Student: The target is elongation factor 1-beta from Thermococci, possibly one domain of it: MSDFNLVGVIRVMPTDPDVNLDELEEKLKKVIPEKYGLAKVEREPIAFGLVALKFYVLGRDEEGYSFDEVAEKFEEVENVESAEVETVSRI

The starting binder is a nanobody, numbered sequentially along its chain: EVQLVESGGGLVQPGRSLTLSCAASGFTFSLFGMGWYRQAPGKQRELVAAIVRSRIRYADSVKGRFTISRDNAKNSIYLQMNSLRPEDTALYYCAALDTRYSGQVYWGQGTQVTVSS

Backbone model:
Amino acid sequence: MSDFNLVGVIRVMPTDPDVNLDELEEKLKKVIPEKYGLAKVEREPIAFGLVALKFYVLGRDEEGYSFDEVAEKFEEVENVESAEVETVSRI
Amino acid sequence: EVQLVESGGGLVQPGRSLTLSCAASGFTFSLFGMGWYRQAPGKQRELVAAIVRSRIRYADSVKGRFTISRDNAKNSIYLQMNSLRPEDTALYYCAALDTRYSGQVYWGQGTQVTVSS
Repeated sequence: MSDFNLVGVIRVMPTDPDVNLDELEEKLKKVIPEKYGLAKVEREPIAFGLVALKFYVLGRDEEGYSFDEVAEKFEEVENVESAEVETVSRI
Repeated sequence: EVQLVESGGGLVQPGRSLTLSCAASGFTFSLFGMGWYRQAPGKQRELVAAIVRSRIRYADSVKGRFTISRDNAKNSIYLQMNSLRPEDTALYYCAALDTRYSGQVYWGQGTQVTVSS
């Protein structure tokens, strides 16, 4: 098994403040392709009662890994307004 | 450049009404969440009312008394404040939220509302 050497932080904005964040988080975990890892999910209050979910997705610096691909899958999920790769860091 | 300009604040007696306005420019108005916050002296800034997409929410302390509205043609939001109380005294800020891209919150300079005998 190869170790992960990159972490991509994907910030997910829900569509409205009343979205169930626990359910959304679980749905988002399920669409992450199996080859990626997930280190943690953090919650970041933004404004107007909206809370962003920040997914710390683990990957590798090699062909076949794209954090933008994961963000695009997140945007297809119901109750997601947007998902964007915020940072990419080497670990 | 995002700009938010509040107006309509003033000194009023308890039980009276005021309408606050916020004129926005520098962004695609219909795509942003918009709302009102207030900050009383010595207190934290708190949400008063907001419109995000088609959903409107109010702080419990203002429900039934305040009404937020949005006019996309005029790039403006409004806060109708009825049955004003001394505890509504605060600096009222217009806020805009870019939900699609940056997640950035933009603030106006604020308009003072003072409710006093």

Where do they meet?

Tutor: Every structure and verdict on binding here comes from computation, not experiment. Target loop residue F48 lies among binder Y37 and L47 in the framework, A50 and V52 in CDR2, and A95 and L97 in CDR3. Binder arginines pair with target D16 and E81, while the CDR3 backbone hydrogen-bonds to target strand residues R11 and S82.

Student: What does R55->E + A96->R + Y101->L do to the binder?

Tutor: This mutant is expected to be a far weaker binder. In CDR2, R55 forms a salt bridge with target D16, which glutamate would probably repel. CDR3's A96 only grazes target F48, and Y101 target R11 and E84. The mutant cannot be placed reliably, so its contacts are unknown.

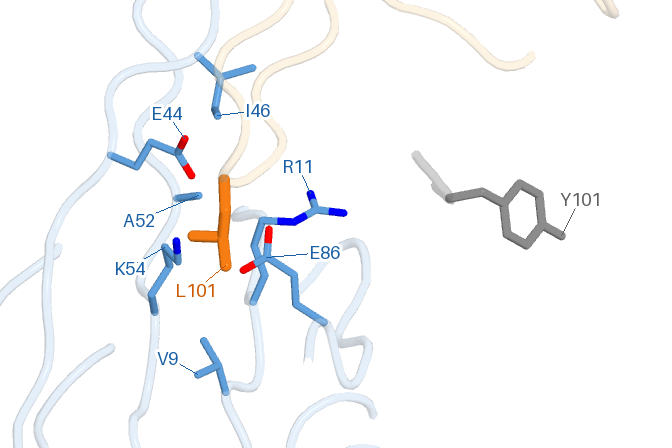
Y101->L overlaid on the earlier pose, old side chain gray and new orange, with target residues including R11, E44 and I46 blue. Here and below, any dashes link polar atoms that lie close in one sampled model; only those that persist from model to model count as bonds in the text.

Student: And G35->A + R57->Q + G103->A?

Tutor: Expect a weaker binder. CDR2's R57 rests against target P17 and hydrogen-bonds to the target F48 backbone. The glycines, in CDR1 and CDR3, skim the target and may lack room for methyl groups, but no dependable pose shows what changes.

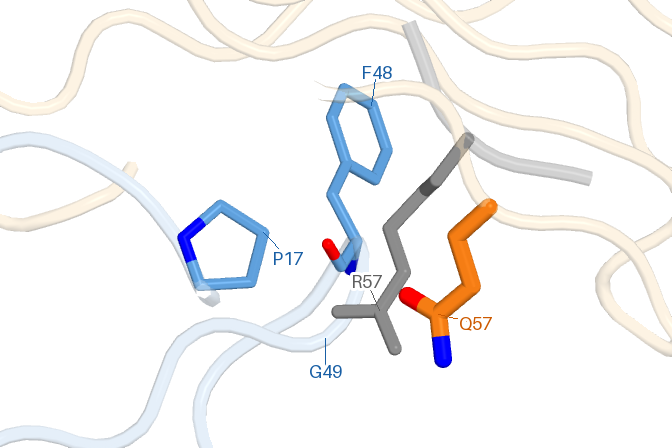
R57->Q beside target P17, F48 and G49.

Student: What about V52->A + A95->V?

Tutor: It is expected to bind about equally well, so the start remains the working design. Shortening V52 loses its contacts with target F48 and L50, and binder R53 leaves target T15. Position 95 still meets target F48, where the larger valine may compensate.

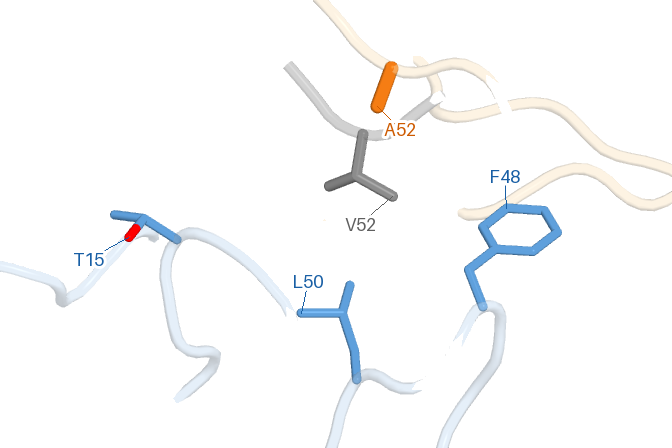
V52->A near target T15, F48 and L50.

Student: How does A50->L + T99->K + S102->T fare?

Tutor: A much weaker binder is expected. Binder A50 sits against target F48, so leucine could crowd that ring. T99 and S102 supply backbone hydrogen bonds to target S82 and R11, but the new pose is too uncertain to tell whether these survive.

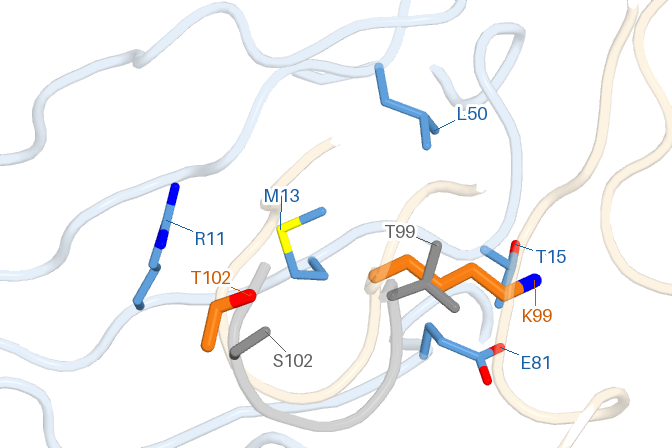
T99->K + S102->T with target R11, M13 and E81.

Student: What happens with R53->N + R57->V + R100->P?

Tutor: This is expected to be a stronger binder and becomes the working design. In CDR2, N53 trades a salt bridge with target E81 for a hydrogen bond to the target T15 backbone, while V57 only brushes target P17 and F48. CDR3's P100 loses arginine's salt bridge and hydrogen bonds but still touches target E81, now joined by binder T99. With so much lost, the contacts don't readily explain the gain.

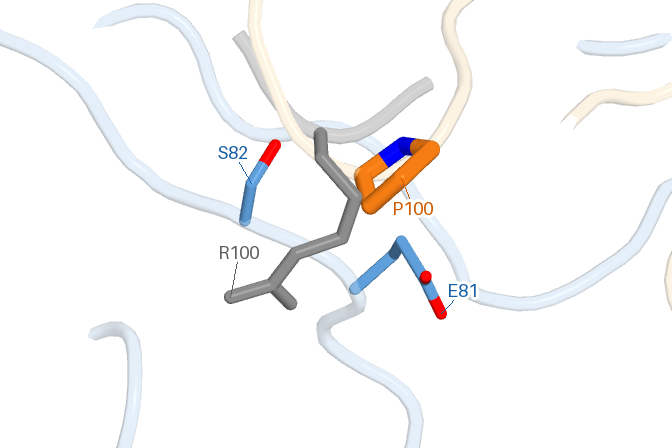
R100->P beside target E81 and S82.

Student: And adding G33->A + Y101->F?

Tutor: The expectation is a stronger binder again, and both replacements carry forward. In CDR1, alanine's methyl presses against target F48, which glycine hardly reaches. Position 101 stays marginal to target S82 and E84. Better enclosure of the target's ring is plausible, though neither replacement is tested alone.

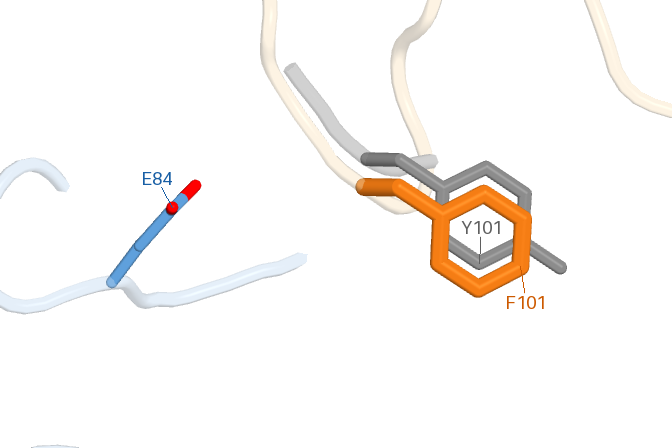
Y101->F near target E84.

Student: What of N53->R + F101->L + S102->V?

Tutor: That mutant is expected to be a weaker binder. R53 regains its salt bridge with target E81, L101 grazes target E84, and V102 keeps the backbone bond to target R11. The contacts show no clear cause, though branched valine might suit the loop less than serine.

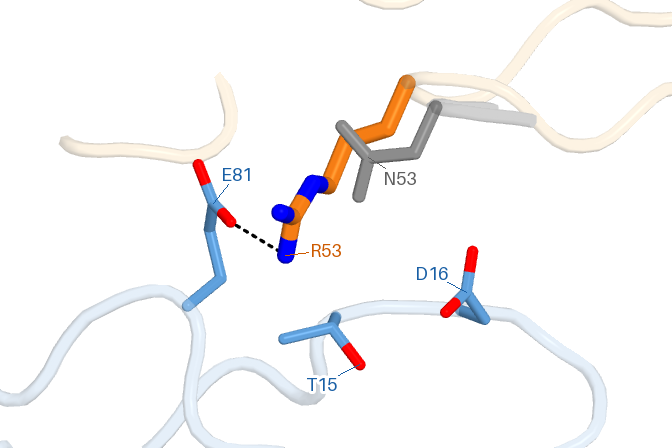
N53->R with target T15, D16 and E81.

Student: How about F101->Y + S102->M?

Tutor: Here too a weaker binder is expected. M102 keeps the bond to target R11 and adds contact with target E84, but Y101 makes no lasting contact, and binder T99 loses its backbone bond to target S82. Perhaps the longer side chain shifts CDR3.

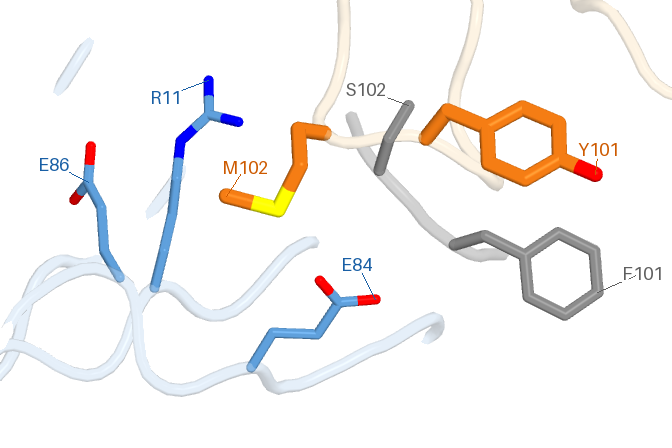
S102->M + F101->Y near target R11, E84 and E86.

Student: And N53->R + P100->K + F101->Y?

Tutor: Expected to be a stronger binder, it becomes the working design. R53 exchanges asparagine's hydrogen bond for packing against target T15 and a salt bridge with target E81. Y101 stays peripheral. K100, like proline, only skims target E81 and S82, but its positive charge may suit this acidic patch. R53 and Y101 each appear in one of the two preceding mutants, which casts suspicion on replacing S102 there.

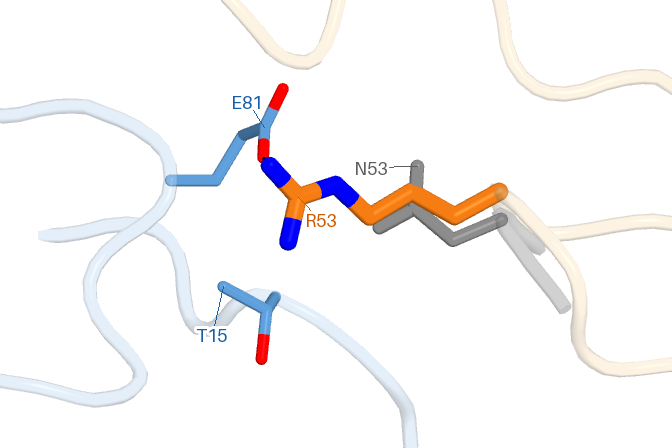
N53->R beside target T15 and E81.

Student: What follows from A33->G + V57->K + D98->E?

Tutor: It is expected to be a far weaker binder. Glycine gives up the packing against target F48, although binder L97 gains contact with target L50. K57 merely brushes the target, as valine does, and CDR3's position 98 has no stable contact either way. This fits a useful methyl at 33 without proving it.

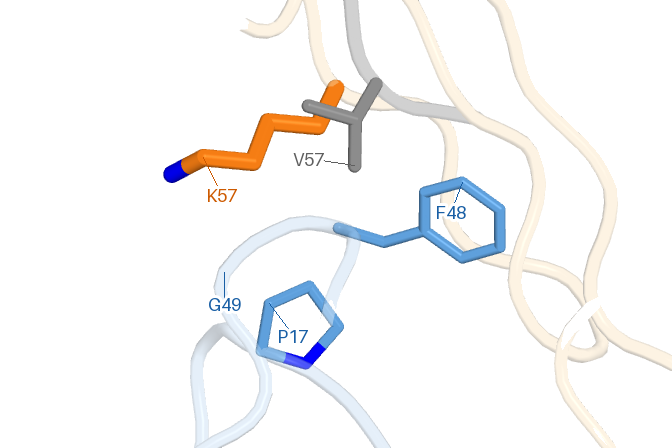
V57->K near target P17, F48 and G49.

Student: What about S54->E + K100->R?

Tutor: The prediction is a weaker binder. R100 lies against target E81 and makes a backbone bond to target S82, more than lysine manages, so contacts don't explain the decline. CDR2's position 54 stays off the target, but glutamate might be repelled by the acidic surface from a distance.

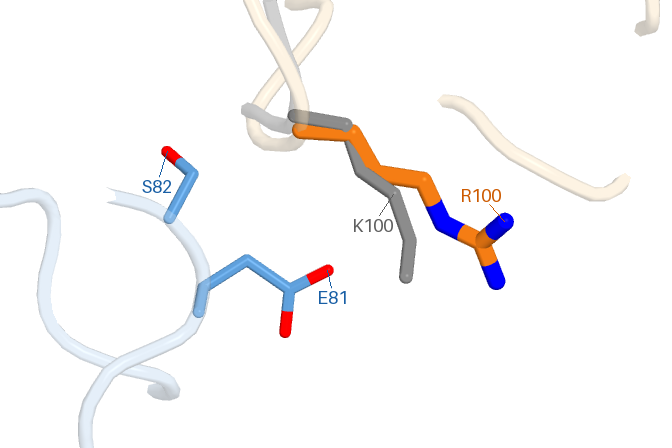
K100->R with target E81 and S82.

Student: And R53->G + K100->P?

Tutor: This pair is expected to make a weaker binder. Glycine loses arginine's packing against target T15 and its salt bridge with target E81, while position 100 remains in light contact. Removing two positive charges near that glutamate is a likely cost.

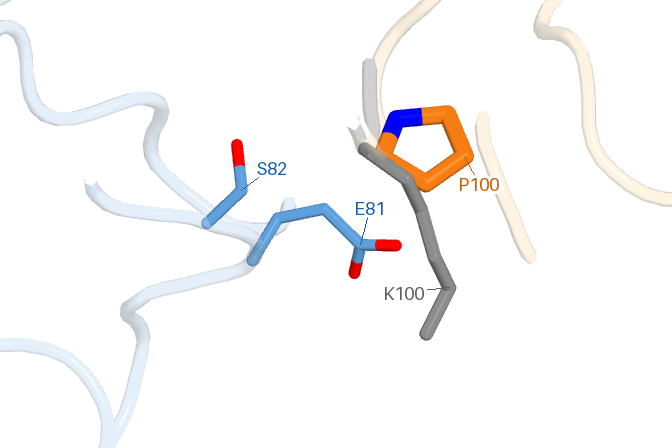
K100->P beside target E81 and S82.

Student: How does R55->Y + A95->M + L97->M do?

Tutor: Expect a far weaker binder. Tyrosine cannot reproduce R55's salt bridges with target D16 and D18. Binder A95 and L97 both meet target F48, and L97 also target I46, so methionines may fit poorly there. Without a trustworthy pose, that remains inference.

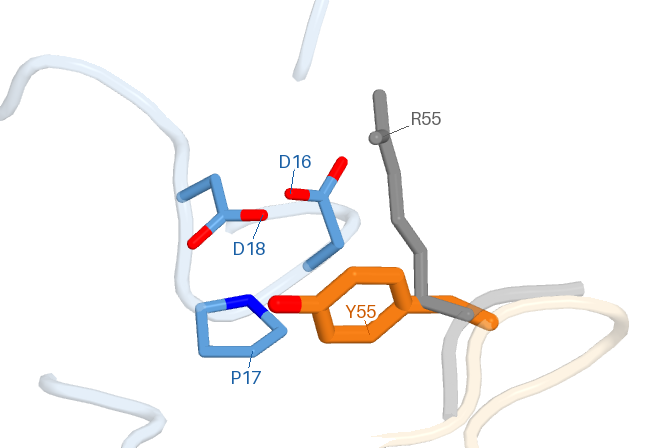
R55->Y overlaid on the earlier pose, near target D16, P17 and D18.

Student: What does A50->V + V105->L give?

Tutor: A much weaker binder, by prediction. V50 still touches target F48, CDR3's position 105 moves from target I46 and A47 to target A47 and F48, and binder L97 gains target A47. The chemistry stays hydrophobic, so the added bulk may disturb a close fit.

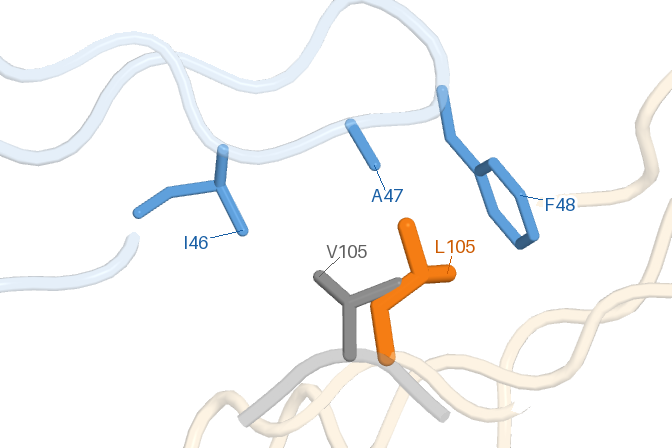
V105->L with target I46, A47 and F48.

Student: And R55->Y + T99->S + Y101->K?

Tutor: It is expected to be a weaker binder. Y55 lies along target D16, P17 and D18 but loses the salt bridges. S99 preserves the backbone bond to target S82, and K101 stays peripheral. Packing alone seems a poor substitute for charge at 55.

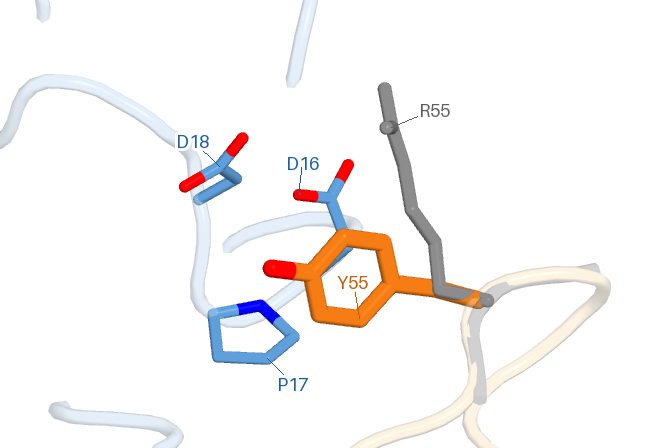
R55->Y beside target D16, P17 and D18.

Student: What about G35->L + K100->Q + V105->I?

Tutor: A far weaker binder is expected, with no reliable placement on the target. Leucine at 35 could crowd target F48, isoleucine enlarges a side chain already against target I46 and A47, and glutamine removes a charge near target E81. Any could contribute.

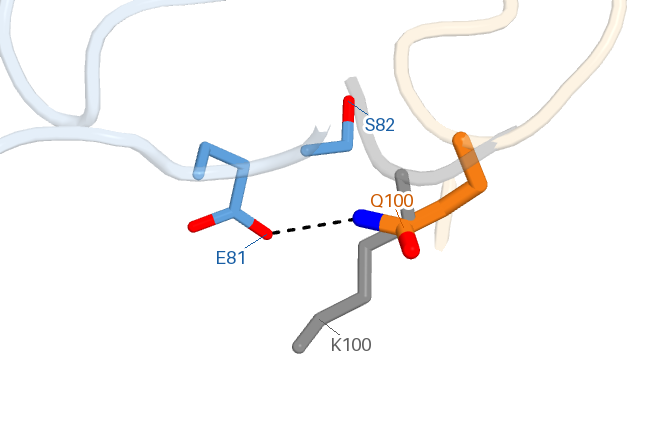
K100->Q near target E81 and S82.

Student: Which design comes out best overall?

Tutor: The working design, which differs from the start by G33->A + R57->V + R100->K. It is expected to be a far stronger binder than the start, with moderate confidence in its modelled interface.

Its sequence is: EVQLVESGGGLVQPGRSLTLSCAASGFTFSLFAMGWYRQAPGKQRELVAAIVRSRIVYADSVKGRFTISRDNAKNSIYLQMNSLRPEDTALYYCAALDTKYSGQVYWGQGTQVTVSS

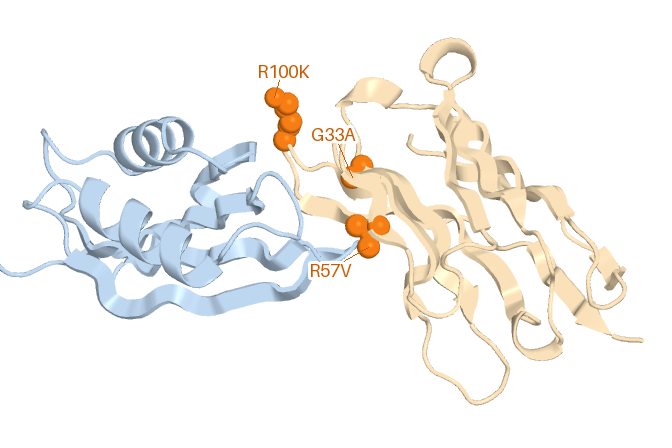
The final complex, target pale blue and binder pale orange, with side chains that differ from the start as orange spheres.

Student: So what does this target want from a binder?

Tutor: The predictions favor a snug hydrophobic pocket for target F48, built from small binder residues A33, A50 and A95 and larger Y37, L47, V52 and L97, with V105 covering target I46 and A47. They favor arginines at binder 53 and 55, facing target E81 and target D16 and D18 respectively. They also favor small polar T99 and S102 in the binder, whose backbones bond to target S82 and R11.

They discourage extra bulk at binder 35, 50, 102 and 105, and loss of positive charge at 55. Because every mutant combines replacements, each single-position preference is an inference.